# Tuning a minibinder against a SipL SPOCS domain-containing protein

The target is a SipL SPOCS domain-containing protein from Thiothrix, or possibly one domain of it.

Target sequence: MSHECTHKCVMEFPPAFKDQLTATIGVDLLEAPEYAPVNIIKKGQKYVVRVCVELNAQIKKLICADWCICVAAESIGIGQEGEICETLCMDNCNPEPDCIDIEVPGEWLGEGDVKCGRVFYMVVTVVALDKCDKKPIGIAGFCRVGPVMVFGD

Starting minibinder: RRFSLIERRMRKYREEMYGGGFDRLVQLFRQALETGSDEASEPLIEAIRNYRRNPSYYRRKFEESFLDDR

Predicted starting complex, target first:
Amino acid sequence: MSHECTHKCVMEFPPAFKDQLTATIGVDLLEAPEYAPVNIIKKGQKYVVRVCVELNAQIKKLICADWCICVAAESIGIGQEGEICETLCMDNCNPEPDCIDIEVPGEWLGEGDVKCGRVFYMVVTVVALDKCDKKPIGIAGFCRVGPVMVFGD
Amino acid sequence: RRFSLIERRMRKYREEMYGGGFDRLVQLFRQALETGSDEASEPLIEAIRNYRRNPSYYRRKFEESFLDDR
């Protein structure tokens, strides 16, 4: 059965198009190399944030944009607030969601003292950019994923 | 008063929307429709016309959606 526990968020765009445009972000946090969903991460282990952008097929054909996808971590205590960004190459003719895997360095969430474990939220930002001048166009999405526990040893 | 990371990012992009992002999306749709889109896009054409008649109305609706969306 489809595993629909991917975190999903509705993207923001002008309300004039609320009946014509469907735009969502799906986010999975995956453990490499098996790509199994995880919510507990061991310090030093590589993991992947899979981000998928889904647009209704007819409107998708009309949007020629560069999709900038950024992943950041926010901790409750001392933690990394770094940011990793990638550009999604969207196949505008494919009715299925377009996805990209963003590798998170093994040390990214493990900096500092993790003796008692630390809790993070991952914040995913998707912004459509004009291909010519790279300025934002009016579609963006924000998705908070978590909590995710990080522990040492 | 401290905002979470996601709140700060949302605020930044909402400012960009007010700075022209909505108009850019409208122009992108117009250009795509003019260059070869099918008649199945008639509801989209009407939405573009409605936005162009009163952009401030839709800007206010966008803002209102963030005040209480539960």

Every structure and effect described here comes from computer prediction, and none has been measured.

1. The first mutant changes the binder's Arg14 to Trp and Lys61 to Leu. The predicted interface is far less stable, and the starting sequence remains the working design. Arg14, in helix 1, forms a salt bridge with the target's Glu12, while Lys61, in helix 4, rests against the target's Pro15. Tryptophan cannot supply that charge pairing, which may matter, but the mutant cannot be placed reliably on the target, so its contacts are unknown.

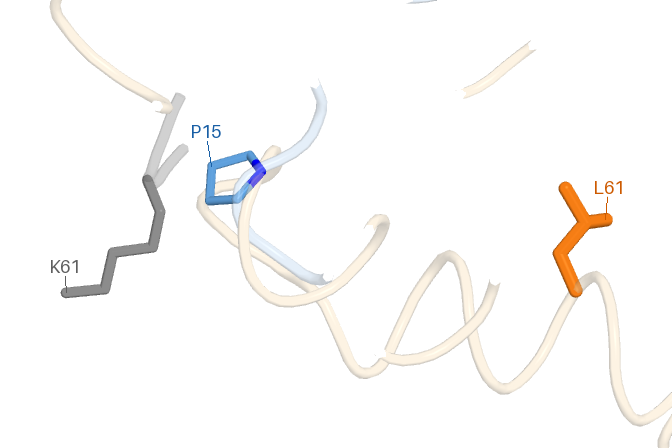
Lys61 to Leu near the target's Pro15, overlaid on the starting pose, with the old side chain gray, the new one orange and target residues blue. Only one of the repeated predictions is pictured each time, with dashes for its possible hydrogen bonds; some don't hold up in repeat predictions, and the text doesn't count them.

2. The mutant with Met10 to Ile and Phe62 to Tyr shows improved predicted binding and becomes the working design. In helix 1, isoleucine keeps methionine's contact with the target's Phe142. In helix 4, tyrosine gives up the target's Phe13 but stays against Glu12 and Pro15, adding a hydrogen bond to Glu12. A hydroxyl suits an acidic neighbor, though the gain could come from either mutation.

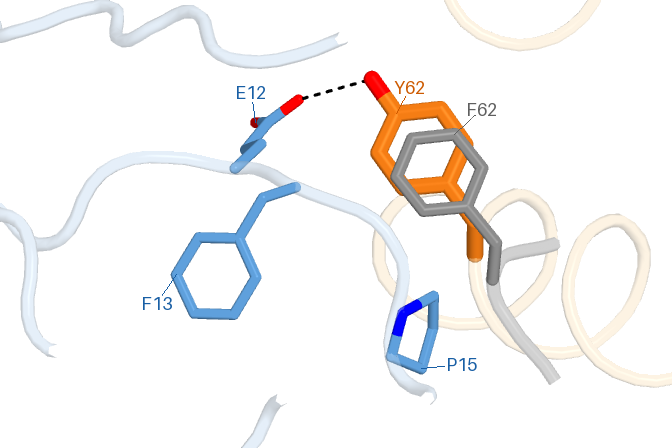
Phe62 to Tyr beside the target's Glu12, Phe13 and Pro15.

3. If the binder's Phe22 is changed to Ala, the complex is expected to form far less readily, and the mutation is dropped. This helix 2 ring lies against Phe13 and Pro14 in a target loop, whereas alanine reaches only Pro14. The binder's Tyr58 and Lys61 also lose the target's Pro15. The ring probably fills space that helps seat the binder along this loop.

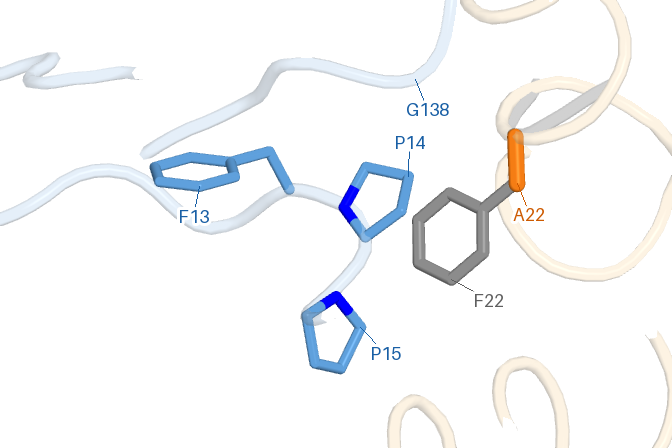
Phe22 to Ala with the target's Phe13, Pro14, Pro15 and Gly138.

4. After Phe22 to Leu and Leu25 to Met, both in helix 2, the interface is plausibly much less stable, so neither is kept. Leu22 holds the target's Pro14 but misses Phe13. Met25 trades the target's Pro14 and Gly138 for Phe13, Phe17 and Leu21, keeps Ile139, and makes a backbone hydrogen bond with Ile137. These new contacts apparently cannot make up for the missing ring.

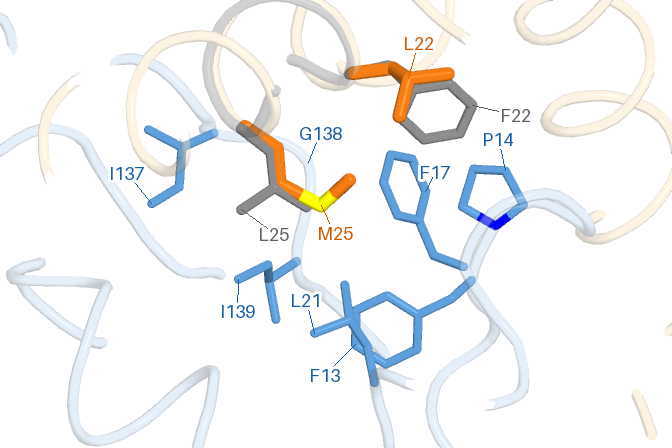
Phe22 to Leu and Leu25 to Met among the target's Phe13, Pro14, Phe17 and Ile139.

5. The mutant pairing Phe22 to Ala with Lys61 to Leu shows sharply reduced binding in the prediction and is set aside. Ala22 again loses the target's Phe13, and Leu61 only grazes Pro15. The binder's Tyr62 also loses its hydrogen bond to the target's Glu12. Since Ala22 is very costly alone, this says little about Leu61.

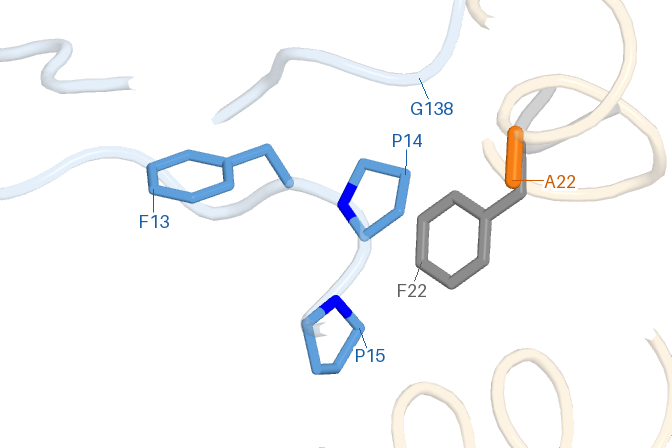
Phe22 to Ala near the target's Phe13, Pro14, Pro15 and Gly138.

6. With Ala32 to Trp and Ser37 to Tyr, the complex is predicted to form much less readily, and the working design stands. The binder's Ala32, in helix 2, sits against the target's Leu62, which the loop residue Ser37 just brushes. Large rings may overcrowd a spot suited to small side chains, but no trustworthy bound structure emerges to check that idea.

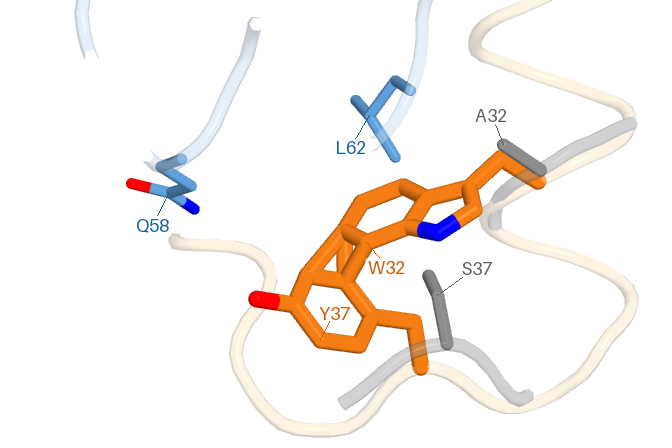
Ala32 to Trp and Ser37 to Tyr near the target's Gln58 and Leu62.

7. Changing Phe22 to Met and Tyr62 to Arg leaves a far less stable modelled interface, and both are discarded. Methionine retains the target's Pro14 but not Phe13. Arginine could in principle pair with the target's Glu12, yet it finds no lasting partner, giving up tyrosine's hydrogen bond to Glu12 and its contact with Pro15. Flexible chains seem poor substitutes for these rings, though their costs cannot be separated.

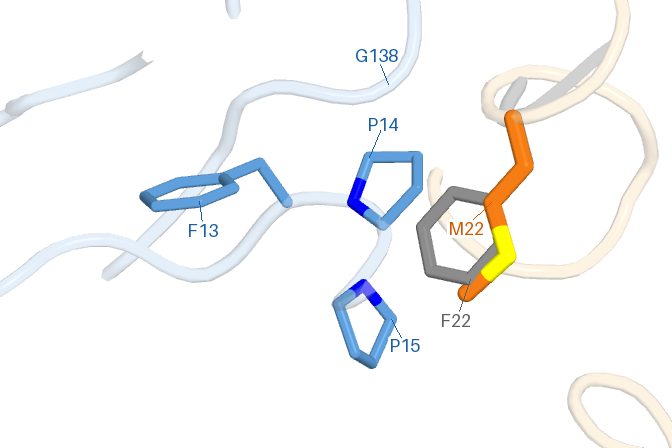
Phe22 to Met beside the target's Phe13, Pro14, Pro15 and Gly138.

8. The mutant carrying Ser4 to Phe and Phe22 to Ile shows reduced predicted binding and is not kept. Ser4, in the loop before helix 1, hydrogen-bonds to the target's Glu74, which phenylalanine merely skims. Ile22, like the other replacements there, touches the target's Pro14 without reaching Phe13. The setback is milder than in the earlier position 22 mutants, for reasons the contacts leave unclear.

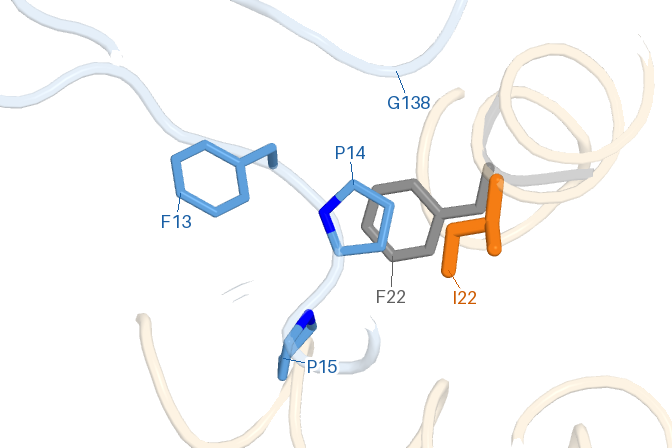
Phe22 to Ile with the target's Phe13, Pro14, Pro15 and Gly138.

9. If the binder takes Ile6 to Leu and Leu28 to Ala, the complex should form less readily according to the model, so the working design stays. Ile6, in helix 1, meets the target's Ala73, Glu74, Tyr121 and Val123 and makes a backbone hydrogen bond with Glu74. Leucine keeps only Val123. In helix 2, Ala28 loses the target's Ile63 and hardly reaches Leu62. Both sites lose packing, and either could be responsible.

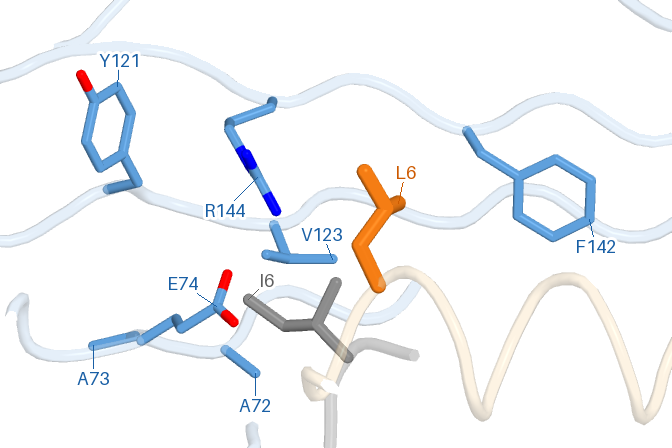
Ile6 to Leu near the target's Ala73, Glu74, Tyr121 and Val123.

10. After Leu28 to Gln, the interface is predicted to be more stable, and this mutant becomes the working design. Leucine simply lies against the target's Ile63. Glutamine preserves that contact, extends to Cys64, and hydrogen-bonds to both the Cys64 backbone and Asp130. The likely advantage is a side chain long enough to pack, with an amide tip that satisfies nearby polar groups.

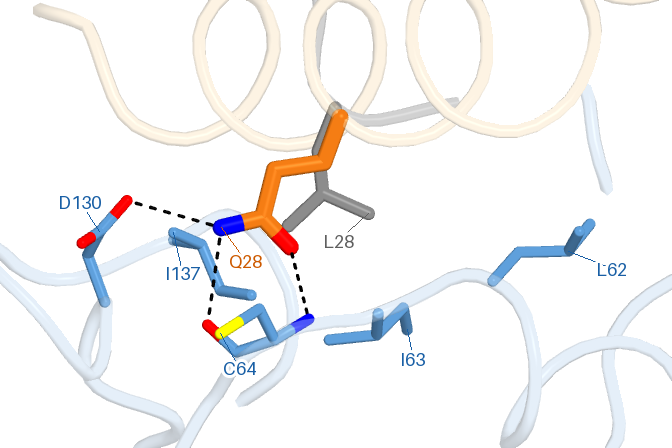
Leu28 to Gln among the target's Ile63, Cys64 and Asp130.

11. The Leu44 to Tyr mutant shows greatly reduced computed binding and is dropped. From helix 3, leucine touches the target's Phe17, Gln20 and Ile59. Tyrosine keeps the latter two and picks up Gln58, but loses Phe17. Binder helices 2 and 3 both gather around that ring, so a bulkier, more polar residue probably fits the hydrophobic cluster poorly.

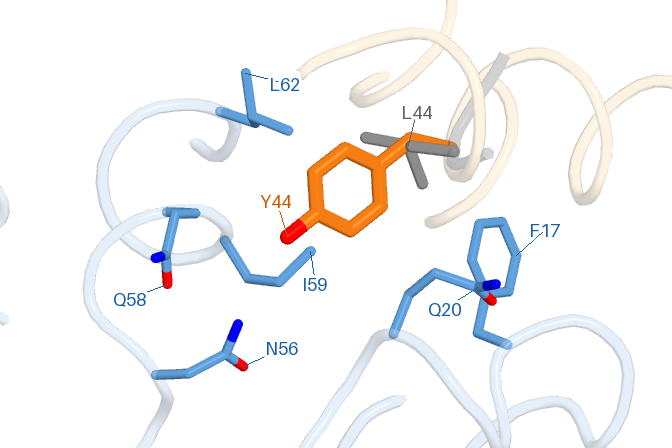
Leu44 to Tyr with the target's Phe17, Gln20, Gln58 and Ile59.

12. Given Ile6 to Phe and Pro43 to Lys, the complex is expected to form less readily, and neither is carried forward. Phe6 keeps the target's Val123 but swings toward Phe142, Cys143 and Arg144, abandoning Glu74 and the backbone hydrogen bond there. Position 43, in helix 3, only skirts the target's Gln20 with either residue. The visible change is at position 6, though the lysine may contribute.

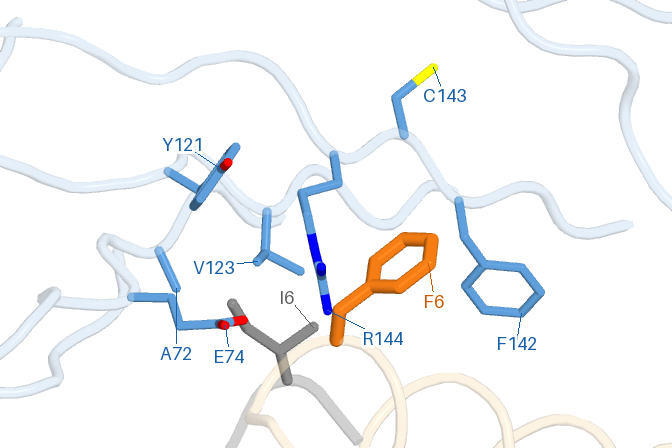
Ile6 to Phe among the target's Glu74, Val123, Phe142 and Arg144.

13. The interface after Pro43 to Glu and Ser65 to Gln is plausibly more stable, and both join the working design. Glu43 stays at the fringe of the target's Gln20, and position 65, in helix 4, has no consistent partner before or after. Elsewhere, the binder's Glu39 gains a salt bridge with the target's Lys61. The benefit may be indirect, as the mutated residues' own contacts do not explain it.

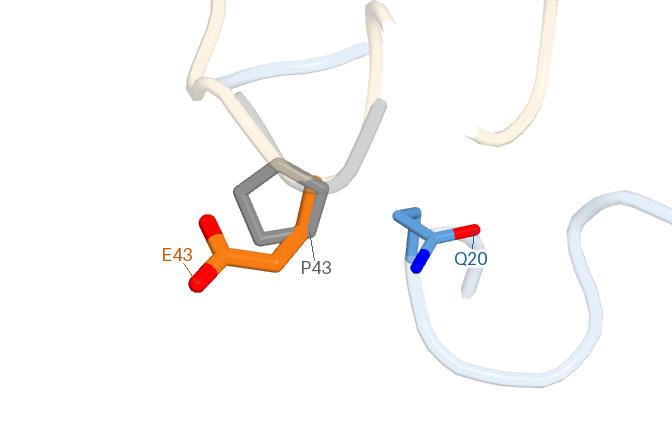
Pro43 to Glu near the target's Gln20.

14. The mutant with Gly21 to Ala and Lys61 to Leu shows reduced binding in the model and is set aside. Gly21, in helix 2, makes a backbone-to-backbone hydrogen bond with the target's Gly138. Alanine keeps it and adds contact with Pro136 and Ile137, while the binder's Leu61 still meets the target's Pro15. The losses appear in helix 1, where Leu5 leaves the target's Gly82 and Glu83, and Arg8 loses its salt bridge to Glu81.

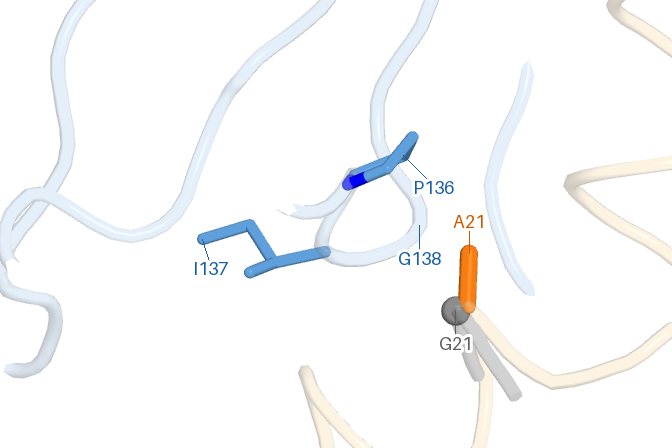
Gly21 to Ala beside the target's Pro136, Ile137 and Gly138.

15. If Gly21 to Ala is combined with Ala47 to Ser, the complex is predicted to form less readily, so the working design is unchanged. In helix 3, Ser47 keeps alanine's contact with the target's Phe17 and adds hydrogen bonds to Gln20 and the Ala16 backbone. Ala21 behaves as before, and the same helix 1 contacts disappear. The recurring losses point toward Ala21, leaving the serine's own effect uncertain.

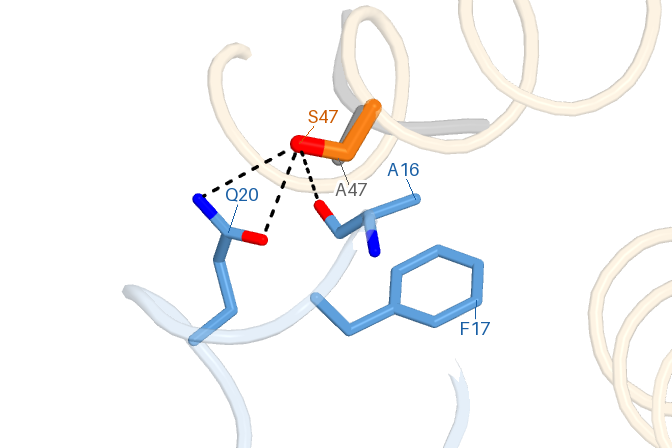
Ala47 to Ser with the target's Ala16, Phe17 and Gln20.

16. With Arg14 to Lys and Arg52 to Gln, the modelled interface is about as stable as before, and the mutant is not adopted. Lysine preserves the salt bridge to the target's Glu12, and position 52, in helix 3, stays out of regular contact either way. A positive charge seems to be the main need at binder position 14.

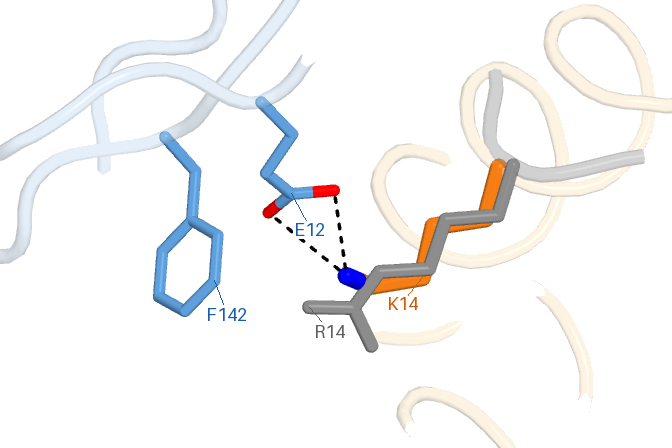
Arg14 to Lys near the target's Glu12 and Phe142.

17. The Ile6 to Val mutant shows reduced predicted binding and is discarded. Isoleucine spans the target's Ala72, Glu74, Tyr121 and Val123, while valine, one carbon shorter, reaches only Val123. The binder's Arg8 also loses its salt bridge to the target's Glu81. Leucine and phenylalanine lost Glu74 too, suggesting that this site needs isoleucine's particular length and branching.

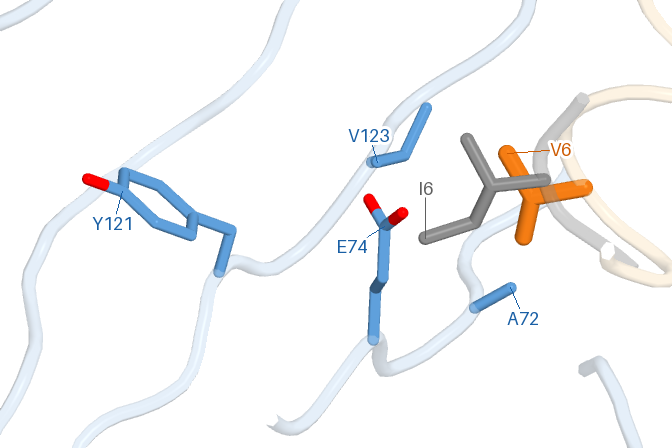
Ile6 to Val with the target's Ala72, Glu74, Tyr121 and Val123.

18. With Gly21 to Ala alone, the complex is expected to form less readily, and glycine stays. The backbone bond to the target's Gly138 survives and the methyl group touches Pro136 and Ile137, but the binder's Arg8 again parts from the target's Glu81. That loss accompanies every Ala21 mutant, so the added bulk may nudge the binder enough to loosen helix 1.

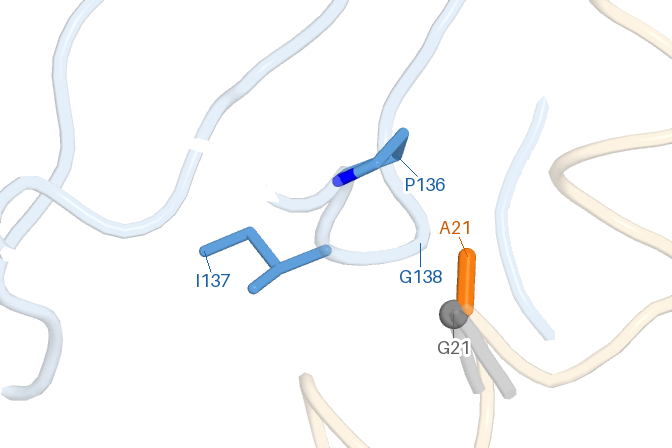
Gly21 to Ala against the target's Pro136, Ile137 and Gly138.

19. After Tyr13 to Phe and Arg14 to Lys, the predicted interface is far less stable, and neither is kept. In helix 1, Phe13 still lies against the target's Glu12, Ala140, Gly141 and Phe142, but loses Val127 and tyrosine's hydrogen bond to Glu12. Lys14 retains its salt bridge. Since that lysine was tolerated in mutant 16, the missing hydroxyl is the likelier cause, although it is never removed alone.

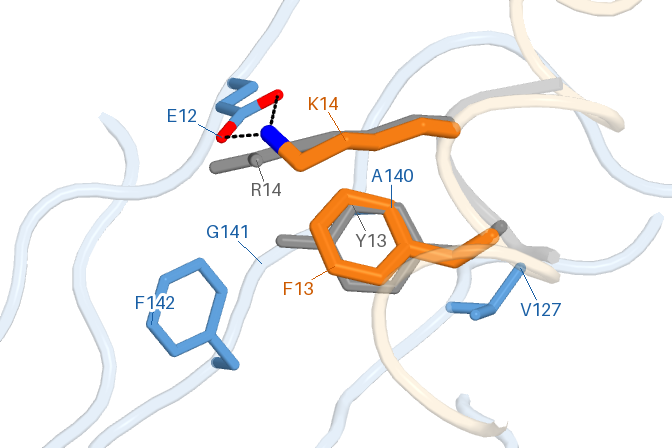
Tyr13 to Phe and Arg14 to Lys among the target's Glu12, Val127, Ala140, Gly141 and Phe142.

The best design overall is mutant 13, which carries Met10 to Ile, Leu28 to Gln, Pro43 to Glu, Phe62 to Tyr and Ser65 to Gln. It is predicted to bind far better than the starting design, with a confidently modelled interface.

Final sequence: RRFSLIERRIRKYREEMYGGGFDRLVQQFRQALETGSDEASEELIEAIRNYRRNPSYYRRKYEEQFLDDR

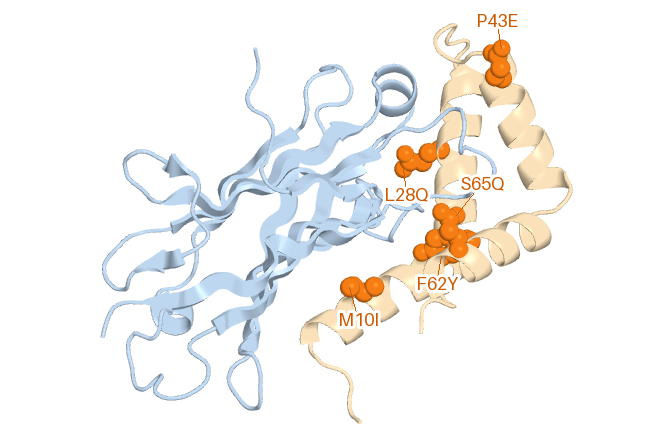
The final complex, with the target pale blue, the binder pale orange and side chains that differ from the start as orange spheres.

The predictions favor a binder with closely fitted hydrophobic side chains: Phe22 against the target's Phe13 and Pro14, Leu44 in the cluster around the target's Phe17, and Ile6 reaching across the target's strands from Glu74 to Val123. Where the binder's backbone meets the target's Gly138, they favor glycine at position 21.

They also favor well-placed polar groups. The target's Glu12 takes hydrogen bonds from the binder's Tyr13 and Tyr62 and a salt bridge from either arginine or lysine at position 14. Gln28 bonds to the target's Cys64 backbone and Asp130, and Arg8 pairs with the target's Glu81. Ile10, Glu43 and Gln65 belong to improved mutants, but their individual value is unknown.

The clearest things to avoid, by these predictions, are losing the ring at binder position 22, shortening Ile6, enlarging Gly21 and putting tyrosine at 44. Paired mutations also warn against removing Tyr13's hydroxyl or placing large rings at 32 and 37. Extra contacts at a mutated residue are no guarantee of progress if established ones slip elsewhere.